# Shaping an antibody against an MqsR family toxin

The target, an MqsR family toxin from a Variovorax type II toxin-antitoxin system: MLRLGRISFKPDDSAMEKSKPRWSLSVVRALAVEGRWAVSHSALAGAARLGLDAAGLLRLVMALGSADFHRSMNRAADRRSWQDVYRTAGATGCVELKLSAQAELLIASCQACRP

The starting antibody Fv: VH: QVQLPESGPRLVKPSETLSLTCSVSGESVSNRNSYWTWIRQHPGKGLEWIGNILPGGKTYYSPSLKTRLTISIDTSKNQFYLRLNSATAADTAVYYCARFSFDDEDGTLIRIGLDVWGQGTTVTVSS VL: DIVMTQSPLSLPVTPGEPASISCRSSQSHGEFVRPNGVDWYLQKPGQSPQLLIYLDSDRFSGVPDRFSGSGSGTYFTLKISRVEAEDVGVYYCMQNSRGLFTFGQGTKVEIK

Here is the predicted structure of the unmutated complex.
């Protein structure tokens, strides 16, 4: 674990990042419309802390635009588990969403944006 | 105002194809904010979903009917159709067409539900 | 495939009374929750069904505010705060699971 171009030096367990989304929002929206989506328990709890029930969370996801894209990252525990990270305006401020759309739309995280 | 009259034969013989038409007025069947649904109700029983067709032609079918079922759309006639092959007496029911709709709020689609229904048409499968 | 189970199946009421109908989904949540929501429909005698509530709790346009919905996970409830004579009929819950729609068996509400 050493240097540029090969290993993560970060305390965040070697997550990889990309500047383009791995899934288009048209795919994300299509899966949501078809009822092919799921939400982690932690994302629901995070949404609830922001005053969003499941319906509110779905509305937030459906409202995402390309300008809301923040980054694409691989989870530190699984280097093949890509997530697209979005930051968008919610009722109480900035909301950060992490999602994937491999076979179904999976919402992995919903929380207030961090500085 | 959107209306969805169903039409087709009221009597179908066993082993023949049950074929119904839903004529859509007040909205295009190709509207991206809606998809189109068939539902039936057996005598004295509850509602049973048959299938959906999306404006692009993608279909979702009830697993119990899937092998006999075709739902299709004709954008030029603004209609969508139900075909149920190899009809039996168990297919005797009232058949409804319905719209599953989304509302467009500032470019964002908000899911609603089955908000417009046809009046229903009774189909009897009998010798 | 999921099953939607309603309770009660028959609900005799007196006008002015509250009414409550429950709906339970067999949907497995496991590691992830599938929050497709529950919709509620009323079929009045001799009529086509009509939408009342969607996404658990959102009231459809024109539906009186005496109708309310709630629920989470696999358990959902429709409430009528004061039943009126026009509210008689059969109430159905419905859920979309992975593109497949499933109705409950229905709850018949009638004046006793």
């Amino acid at each position: 674990m050493l240097r540029l171009g090969r290993i993560s030096f970060k305390p965040d367990d070697s997550a990889m990042e990309k500047s383009k989304p791995r899934w288009s929002l048209s795919v994300v929206r299509a899966l949501a419309v078809e009822g092919r989506w799921a939400v982690s328990h932690s994302a629901l709890a995070g949404a609830a802390r922001l005053g969003l029930d499941a319906a509110g969370l779905l509305r937030l996801v459906m409202a995402l635009g390309s300008a809301d894209f923040h980054r694409s990252m691989n989870r530190a525990a699984d280097r093949r588990s890509w997530q697209d990270v979005y930051r968008t305006a919610g009722a109480t401020g900035c909301v950060e969403l992490k999602l994937s759309a491999q076979a179904e739309l999976l919402i992995a995280s919903c929380q207030a944006c961090r500085p | 105002q959107v209306q969805l009259p169903e039409s087709g034969p009221r009597l179908v013989k066993p082993s023949e194809t049950l074929s119904l038409t839903c004529s859509v007025s007040g909205e295009s069947v190709s509207n991206r904010n809606s998809y189109w649904t068939w539902i039936r109700q057996h005598p004295g029983k509850g509602l049973e979903w048959i299938g959906n067709i999306l404006p692009g032609g993608k279909t979702y079918y009830s697993p119990s009917l899937k092998t006999r079922l075709t739902i299709s759309i004709d954008t030029s006639k603004n209609q969508f159709y139900l075909r149920l092959n190899s009809a039996t007496a168990a297919d005797t029911a009232v058949y409804y067409c319905a719209r599953f709709s989304f509302d467009d709020e500032d470019g964002t689609l908000i899911r609603i539900g089955l908000d417009v229904w046809g009046q229903g048409t009774t189909v009897t499968v009998s010798s | 495939d999921i099953v939607m189970t309603q309770s009660p199946l028959s609900l005799p009421v007196t006008p002015g009374e509250p009414a409550s109908i429950s709906c339970r989904s067999s949907q497995s949540h496991g590691e992830f929750v599938r929050p497709n929501g529950v919709d509620w429909y009323l079929q009045k005698p001799g009529q086509s069904p009509q939408l009342l509530i969607y996404l658990d709790s959102d009231r459809f346009s024109g539906v009186p505010d005496r109708f309310s919905g709630s629920g989470s996970g696999t358990y959902f409830t429709l409430k009528i705060s004061r039943v009126e004579a026009e509210d008689v009929g059969v109430y159905y819950c419905m859920q979309n699971s992975r593109g497949l729609f499933t109705f409950g068996q229905g709850t018949k509400v009638e004046i006793k």

The site includes helical stretches around target V33 and R59, a strand from W37 to S40, and a loop bearing E104. Numbering runs sequentially along each chain, without an antibody scheme. All structures and binding outcomes here are computed, not measured. Each round makes replacements in the template, the best design so far.

## Around target V33 and E34

True or false: heavy Y35F, heavy T108S and light G37P together raise predicted affinity? True, and this becomes the template. Heavy F35 keeps target V33 and adds E34, while the smaller heavy S108 only grazes M62 and A63. Light P37 meets target A55 and L58, where glycine had no steady partner. Added nonpolar contact may help, but the replacements share the credit.

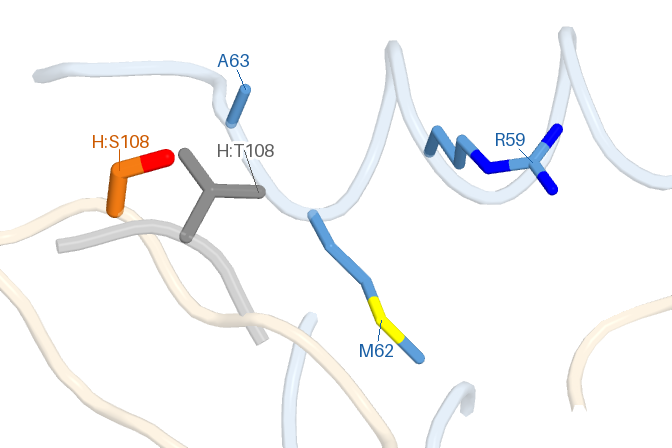
Heavy T108S near target R59, M62 and A63, with the old side chain gray, the new one orange and target residues blue. Throughout, dashed lines are the polar contacts of just the one model drawn; a bond that most other predictions lack is treated as absent in the text.

Should heavy L54E with light N96D bind worse than the template? Yes, far worse by prediction, and no reliable pose emerges. Heavy L54 rests against target E34, and light N96 lies close to it. Placing acids beside that glutamate plausibly causes repulsion.

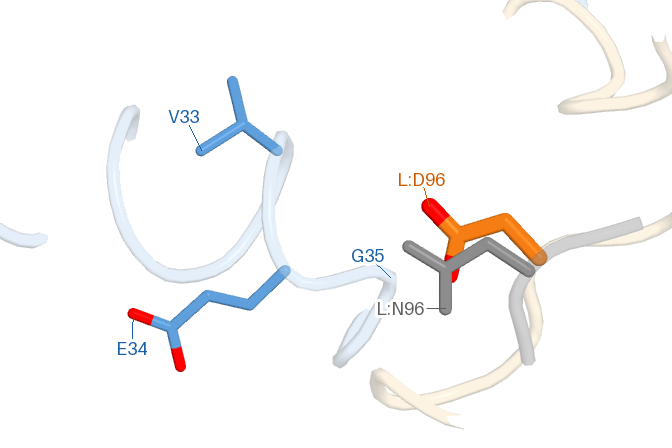
Light N96D, overlaid on the template's pose, with target V33, E34 and G35.

Do heavy F102H and light P35V leave binding unchanged? No, predicted binding goes up, and both are carried forward. Heavy H102 keeps the ring's contact with target V33. Light V35 retains target W37, V39 and A54 and also reaches L44, so its branched side chain may fill this hydrophobic patch better.

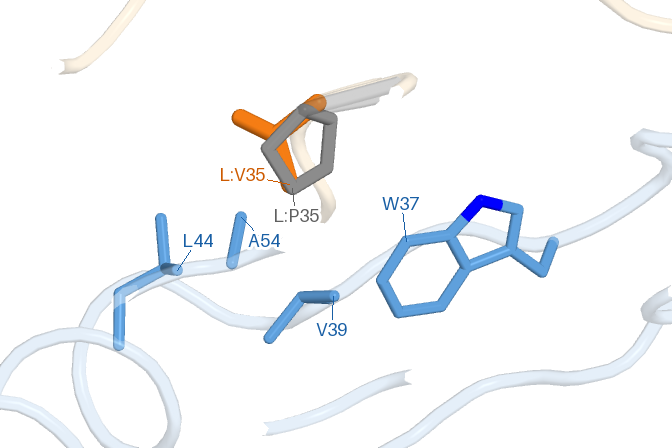
Light P35V among target W37, V39, L44 and A54.

What is the expected effect of heavy H102F with light P37G? Much weaker binding is expected, with no dependable pose. Glycine gives up proline's rigidity and its contact with target L58, while phenylalanine replaces the histidine beside V33. Both restored residues occur in the starting design, so their effect seems to depend on the other changes.

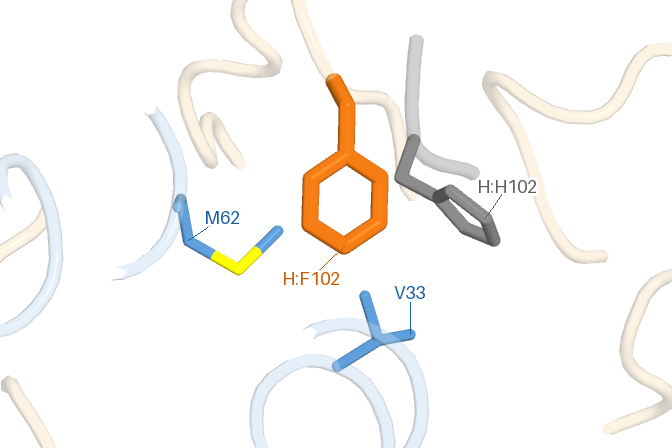
Heavy H102F beside target V33 and M62.

## The light loops along the target strand

True or false: light R34S with light N96R boosts predicted affinity? False; it falls sharply, and the model cannot place the antibody with confidence. Serine cannot form light R34's salt bridge to target E104. Arginine may crowd the spot where light N96 hydrogen-bonds to the backbone of target V33 and E34. Either could be responsible.

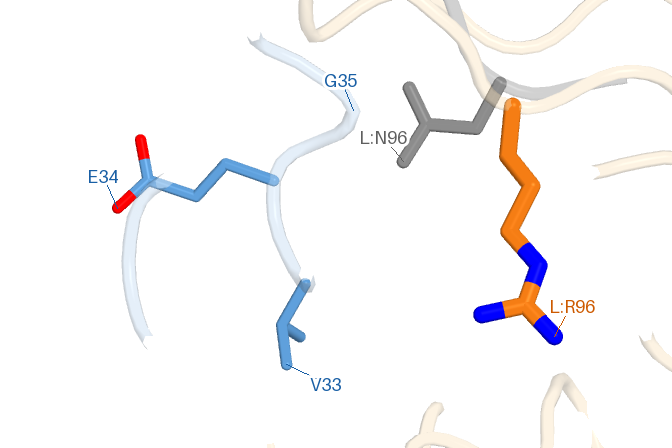
Light N96R, superimposed on the template's pose, near target V33, E34 and G35.

Should light V35G with light R98L bind worse than the template? Yes, the prediction is far worse, again without a trustworthy pose. Glycine removes the side chain filling the patch at target V39, L44 and A54, and may loosen the loop. Leucine cannot replace light R98's salt bridge to target E104.

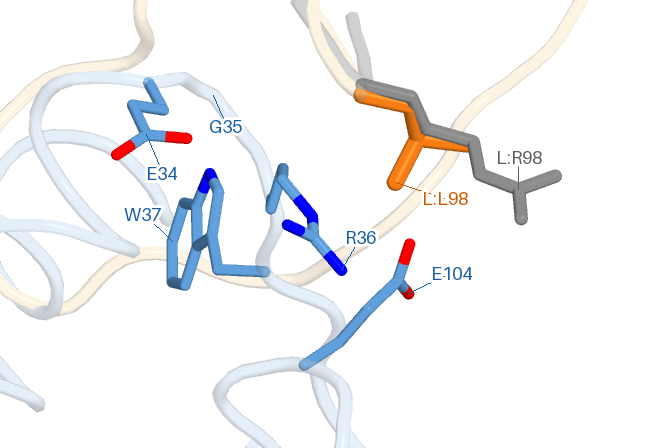
Light R98L, set on the template's pose, with target E34, G35, R36, W37 and E104.

Is binding unchanged by light N36Q with light N96L? No, computed binding improves, making this the template. The longer light Q36 keeps a hydrogen bond to target W37, adds bonding to its backbone and lies against it, although light V35 loses that contact. Light L96 trades backbone hydrogen bonds for a close fit over target E34 and G35. Better surface coverage probably pays for the trade.

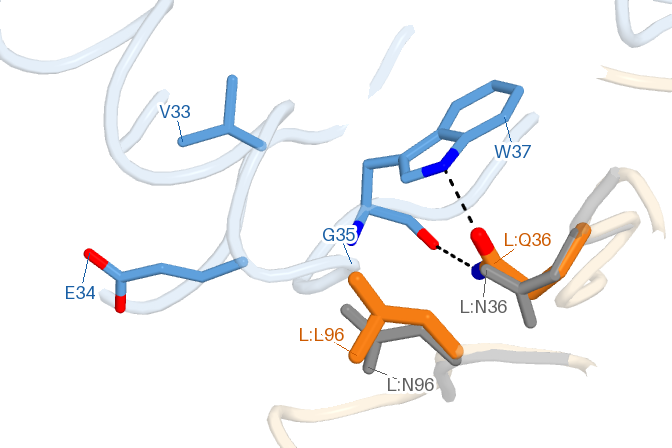
Light N96L and N36Q with target V33, E34, G35 and W37.

What should we expect from heavy R111K, light V33D and light R34W? A large drop in predicted binding. Heavy K111 touches target L58 instead of V33 and M62. Light D33 keeps its backbone bond to target V39 but puts a charge against hydrophobic L44. Light W34 spreads over target R36, W37, A38 and E104 without the salt bridge. More contact evidently does not guarantee a better fit.

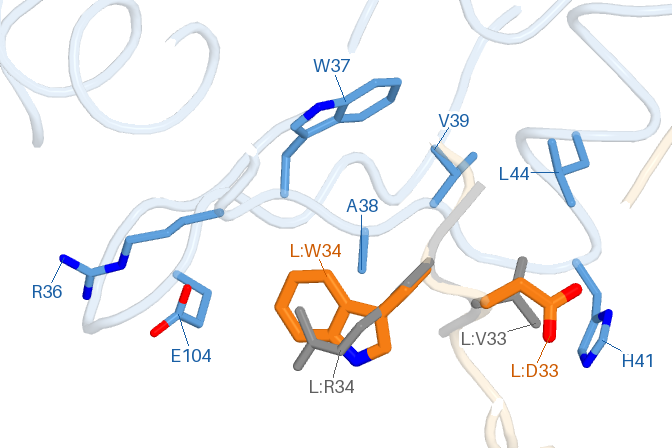
Light R34W and V33D beside target R36, W37, A38, V39, H41, L44 and E104.

## The R59 helix and the neighbouring light loops

True or false: light R34K with light L55S strengthens predicted binding? False; it weakens. Lysine keeps the charge but loses the bridge to target E104. Light S55 only brushes target A55 and R59, whereas leucine lies along R59 and bonds to it through the backbone. New hydrogen bonds elsewhere apparently fail to compensate.

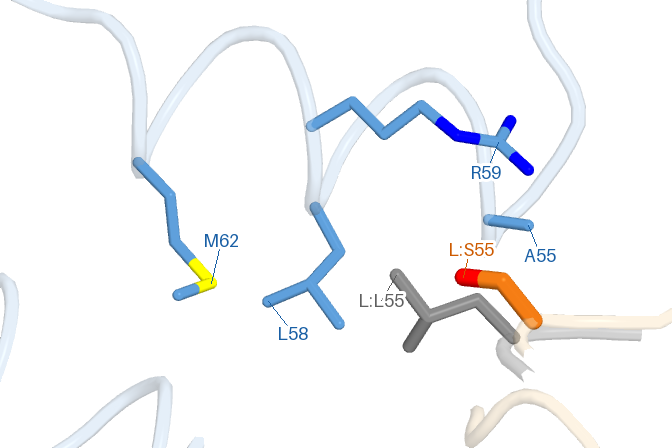
Light L55S near target A55, L58, R59 and M62.

Would light V35A with light L55R bind less well than the template? Yes, it is predicted to be worse. Light A35 touches target W37 but loses valine's hold on V39, L44 and A54. Light R55 brings a positive charge close to target R59. Poorer filling and repulsion are both plausible costs.

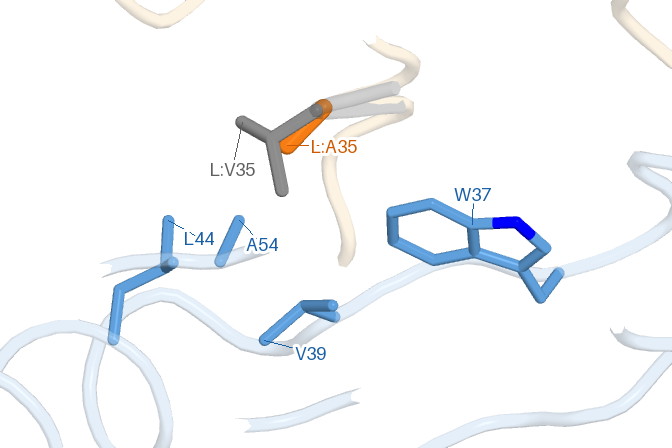
Light V35A with target W37, V39, L44 and A54.

Do heavy H102Y and light E31L leave binding where it is? No, modelled binding declines. Heavy Y102 still meets target V33, and light L31 skims V39, S40 and H41 just as glutamate does. These contacts do not explain the result. Heavy G107 and L109 both lose target R29, so the larger ring may shift their loop.

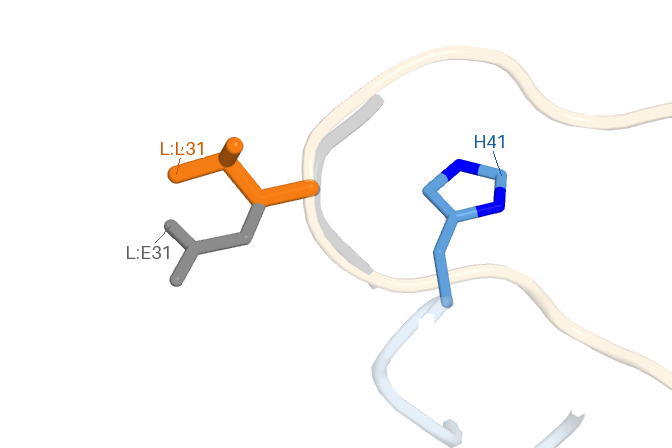
Light E31L beside target H41.

How is light Y54F with light L96G expected to affect binding? It should diminish it greatly. Light position 54, in the framework, only grazes target R59 with either ring. Light G96 loses leucine's cover of target E34 and scarcely reaches G35, making the missing side chain the likelier cause.

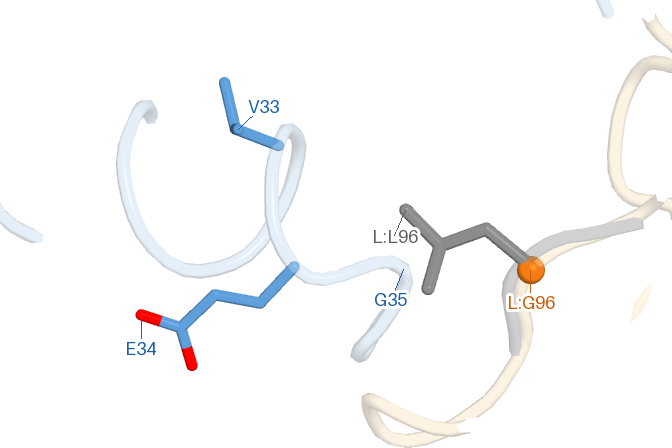
Light L96G near target V33, E34 and G35.

True or false: light F32L with light R98K increases predicted affinity? False; it stays about level, and the template stands. Light L32 keeps target A38, S40 and L106 but loses V39 and A108. Light K98 keeps the backbone bond to target G35 without the E104 bridge. New contacts from light V33, R34 and P37 may offset these losses.

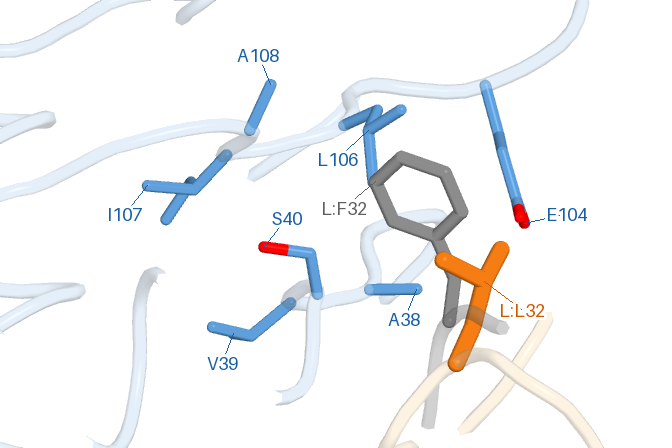
Light F32L with target A38, V39, S40, E104, L106, I107 and A108.

Should light Y54A with light L96R bind worse than the template? Yes, far worse in the prediction. Light A54 remains marginal to target R59, though losing the ring could alter the framework. Light R96 bonds to target V33's backbone but abandons the fit over E34 and G35. As the earlier arginine here also suggests, a long charged side chain seems ill suited.

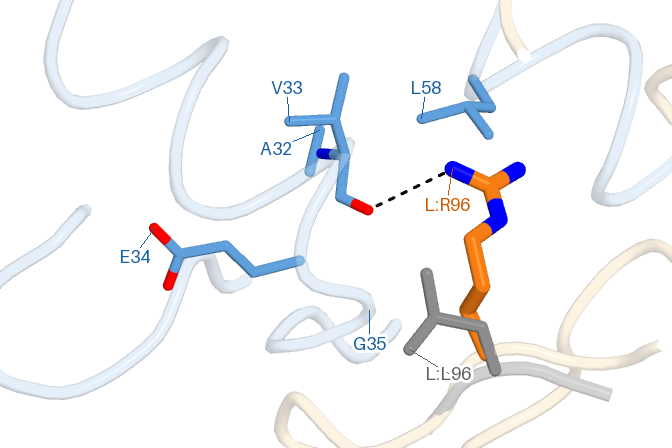
Light L96R among target A32, V33, E34, G35 and L58.

## The heavy loops and the charged contacts

Do heavy G107D and light R34N leave binding unchanged? Yes, predicted binding is about the same, and neither is kept. Heavy D107 exchanges a backbone bond to target R29 for contact with G65. Light N34 loses the E104 bridge, while light Q36 gains a bond to target G35's backbone. Neither lost interaction seems essential, so that bridge alone probably does not explain the earlier declines involving light position 34.

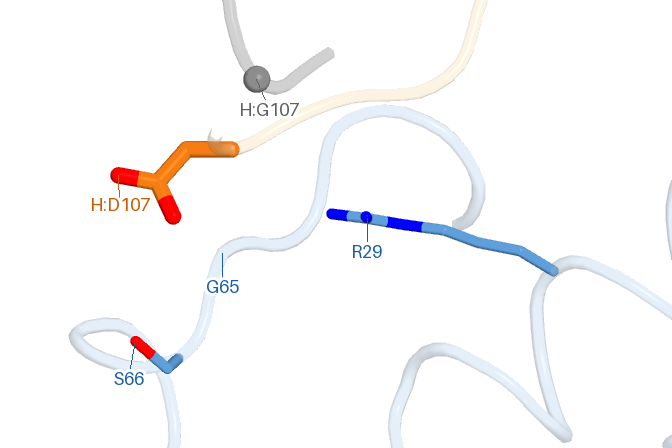
Heavy G107D near target R29, G65 and S66.

What is the expected effect of heavy L54D with heavy H102R? Binding is expected to fall steeply. Heavy D54 puts a negative charge near target E34 in place of leucine's contact, echoing the glutamate tried there. Heavy R102 hardly reaches target V33, and neighbours in its loop lose contacts with R29 and M62.

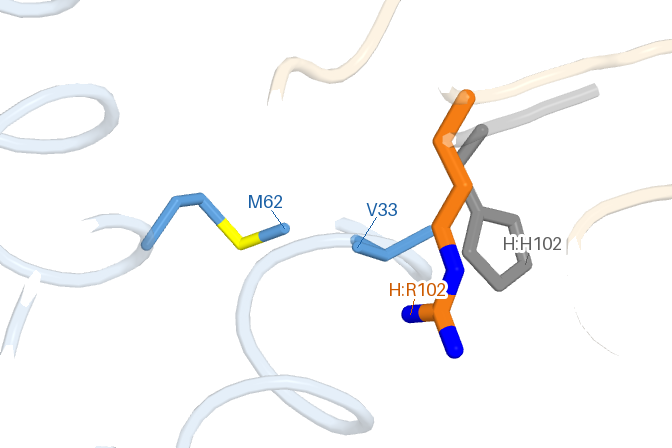
Heavy H102R beside target V33 and M62.

## The whole interface

The best design comes from round seven and carries heavy Y35F, F102H and T108S with light P35V, N36Q, G37P and N96L. It has a confidently modelled interface and is predicted to bind far better than the start.

Its sequence: VH: QVQLPESGPRLVKPSETLSLTCSVSGESVSNRNSFWTWIRQHPGKGLEWIGNILPGGKTYYSPSLKTRLTISIDTSKNQFYLRLNSATAADTAVYYCARFSHDDEDGSLIRIGLDVWGQGTTVTVSS VL: DIVMTQSPLSLPVTPGEPASISCRSSQSHGEFVRVQPVDWYLQKPGQSPQLLIYLDSDRFSGVPDRFSGSGSGTYFTLKISRVEAEDVGVYYCMQLSRGLFTFGQGTKVEIK

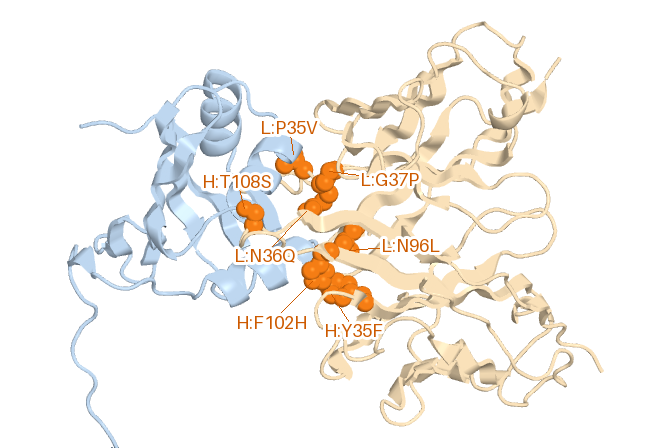
The final complex, with the target pale blue, the binder pale orange and side chains that differ from the start as orange spheres.

The predictions favor close, mostly uncharged cover of target V33, E34 and G35, supplied by heavy F35, L54 and H102 and light L96. Heavy K58 and Y60 give E34 its polar partners, while heavy L109 and R111 span V33 and M62.

Along the target strand, they favor backbone pairing of light V33 with V39, a hydrophobic residue at light 32, branched valine at light 35 and a hydrogen-bonding glutamine at light 36 against W37. On the helix, light P37 meets L58, and light L55 and D58 give R59 nonpolar contact and an opposite charge. Either salt bridge to target E104 appears expendable in some combinations.

The predictions argue against acids beside target E34, positive charge beside R59, shrinking light 35, glycine or charged residues at light 96, and tyrosine or arginine at heavy 102. Because every round combines replacements, each preference remains an inference.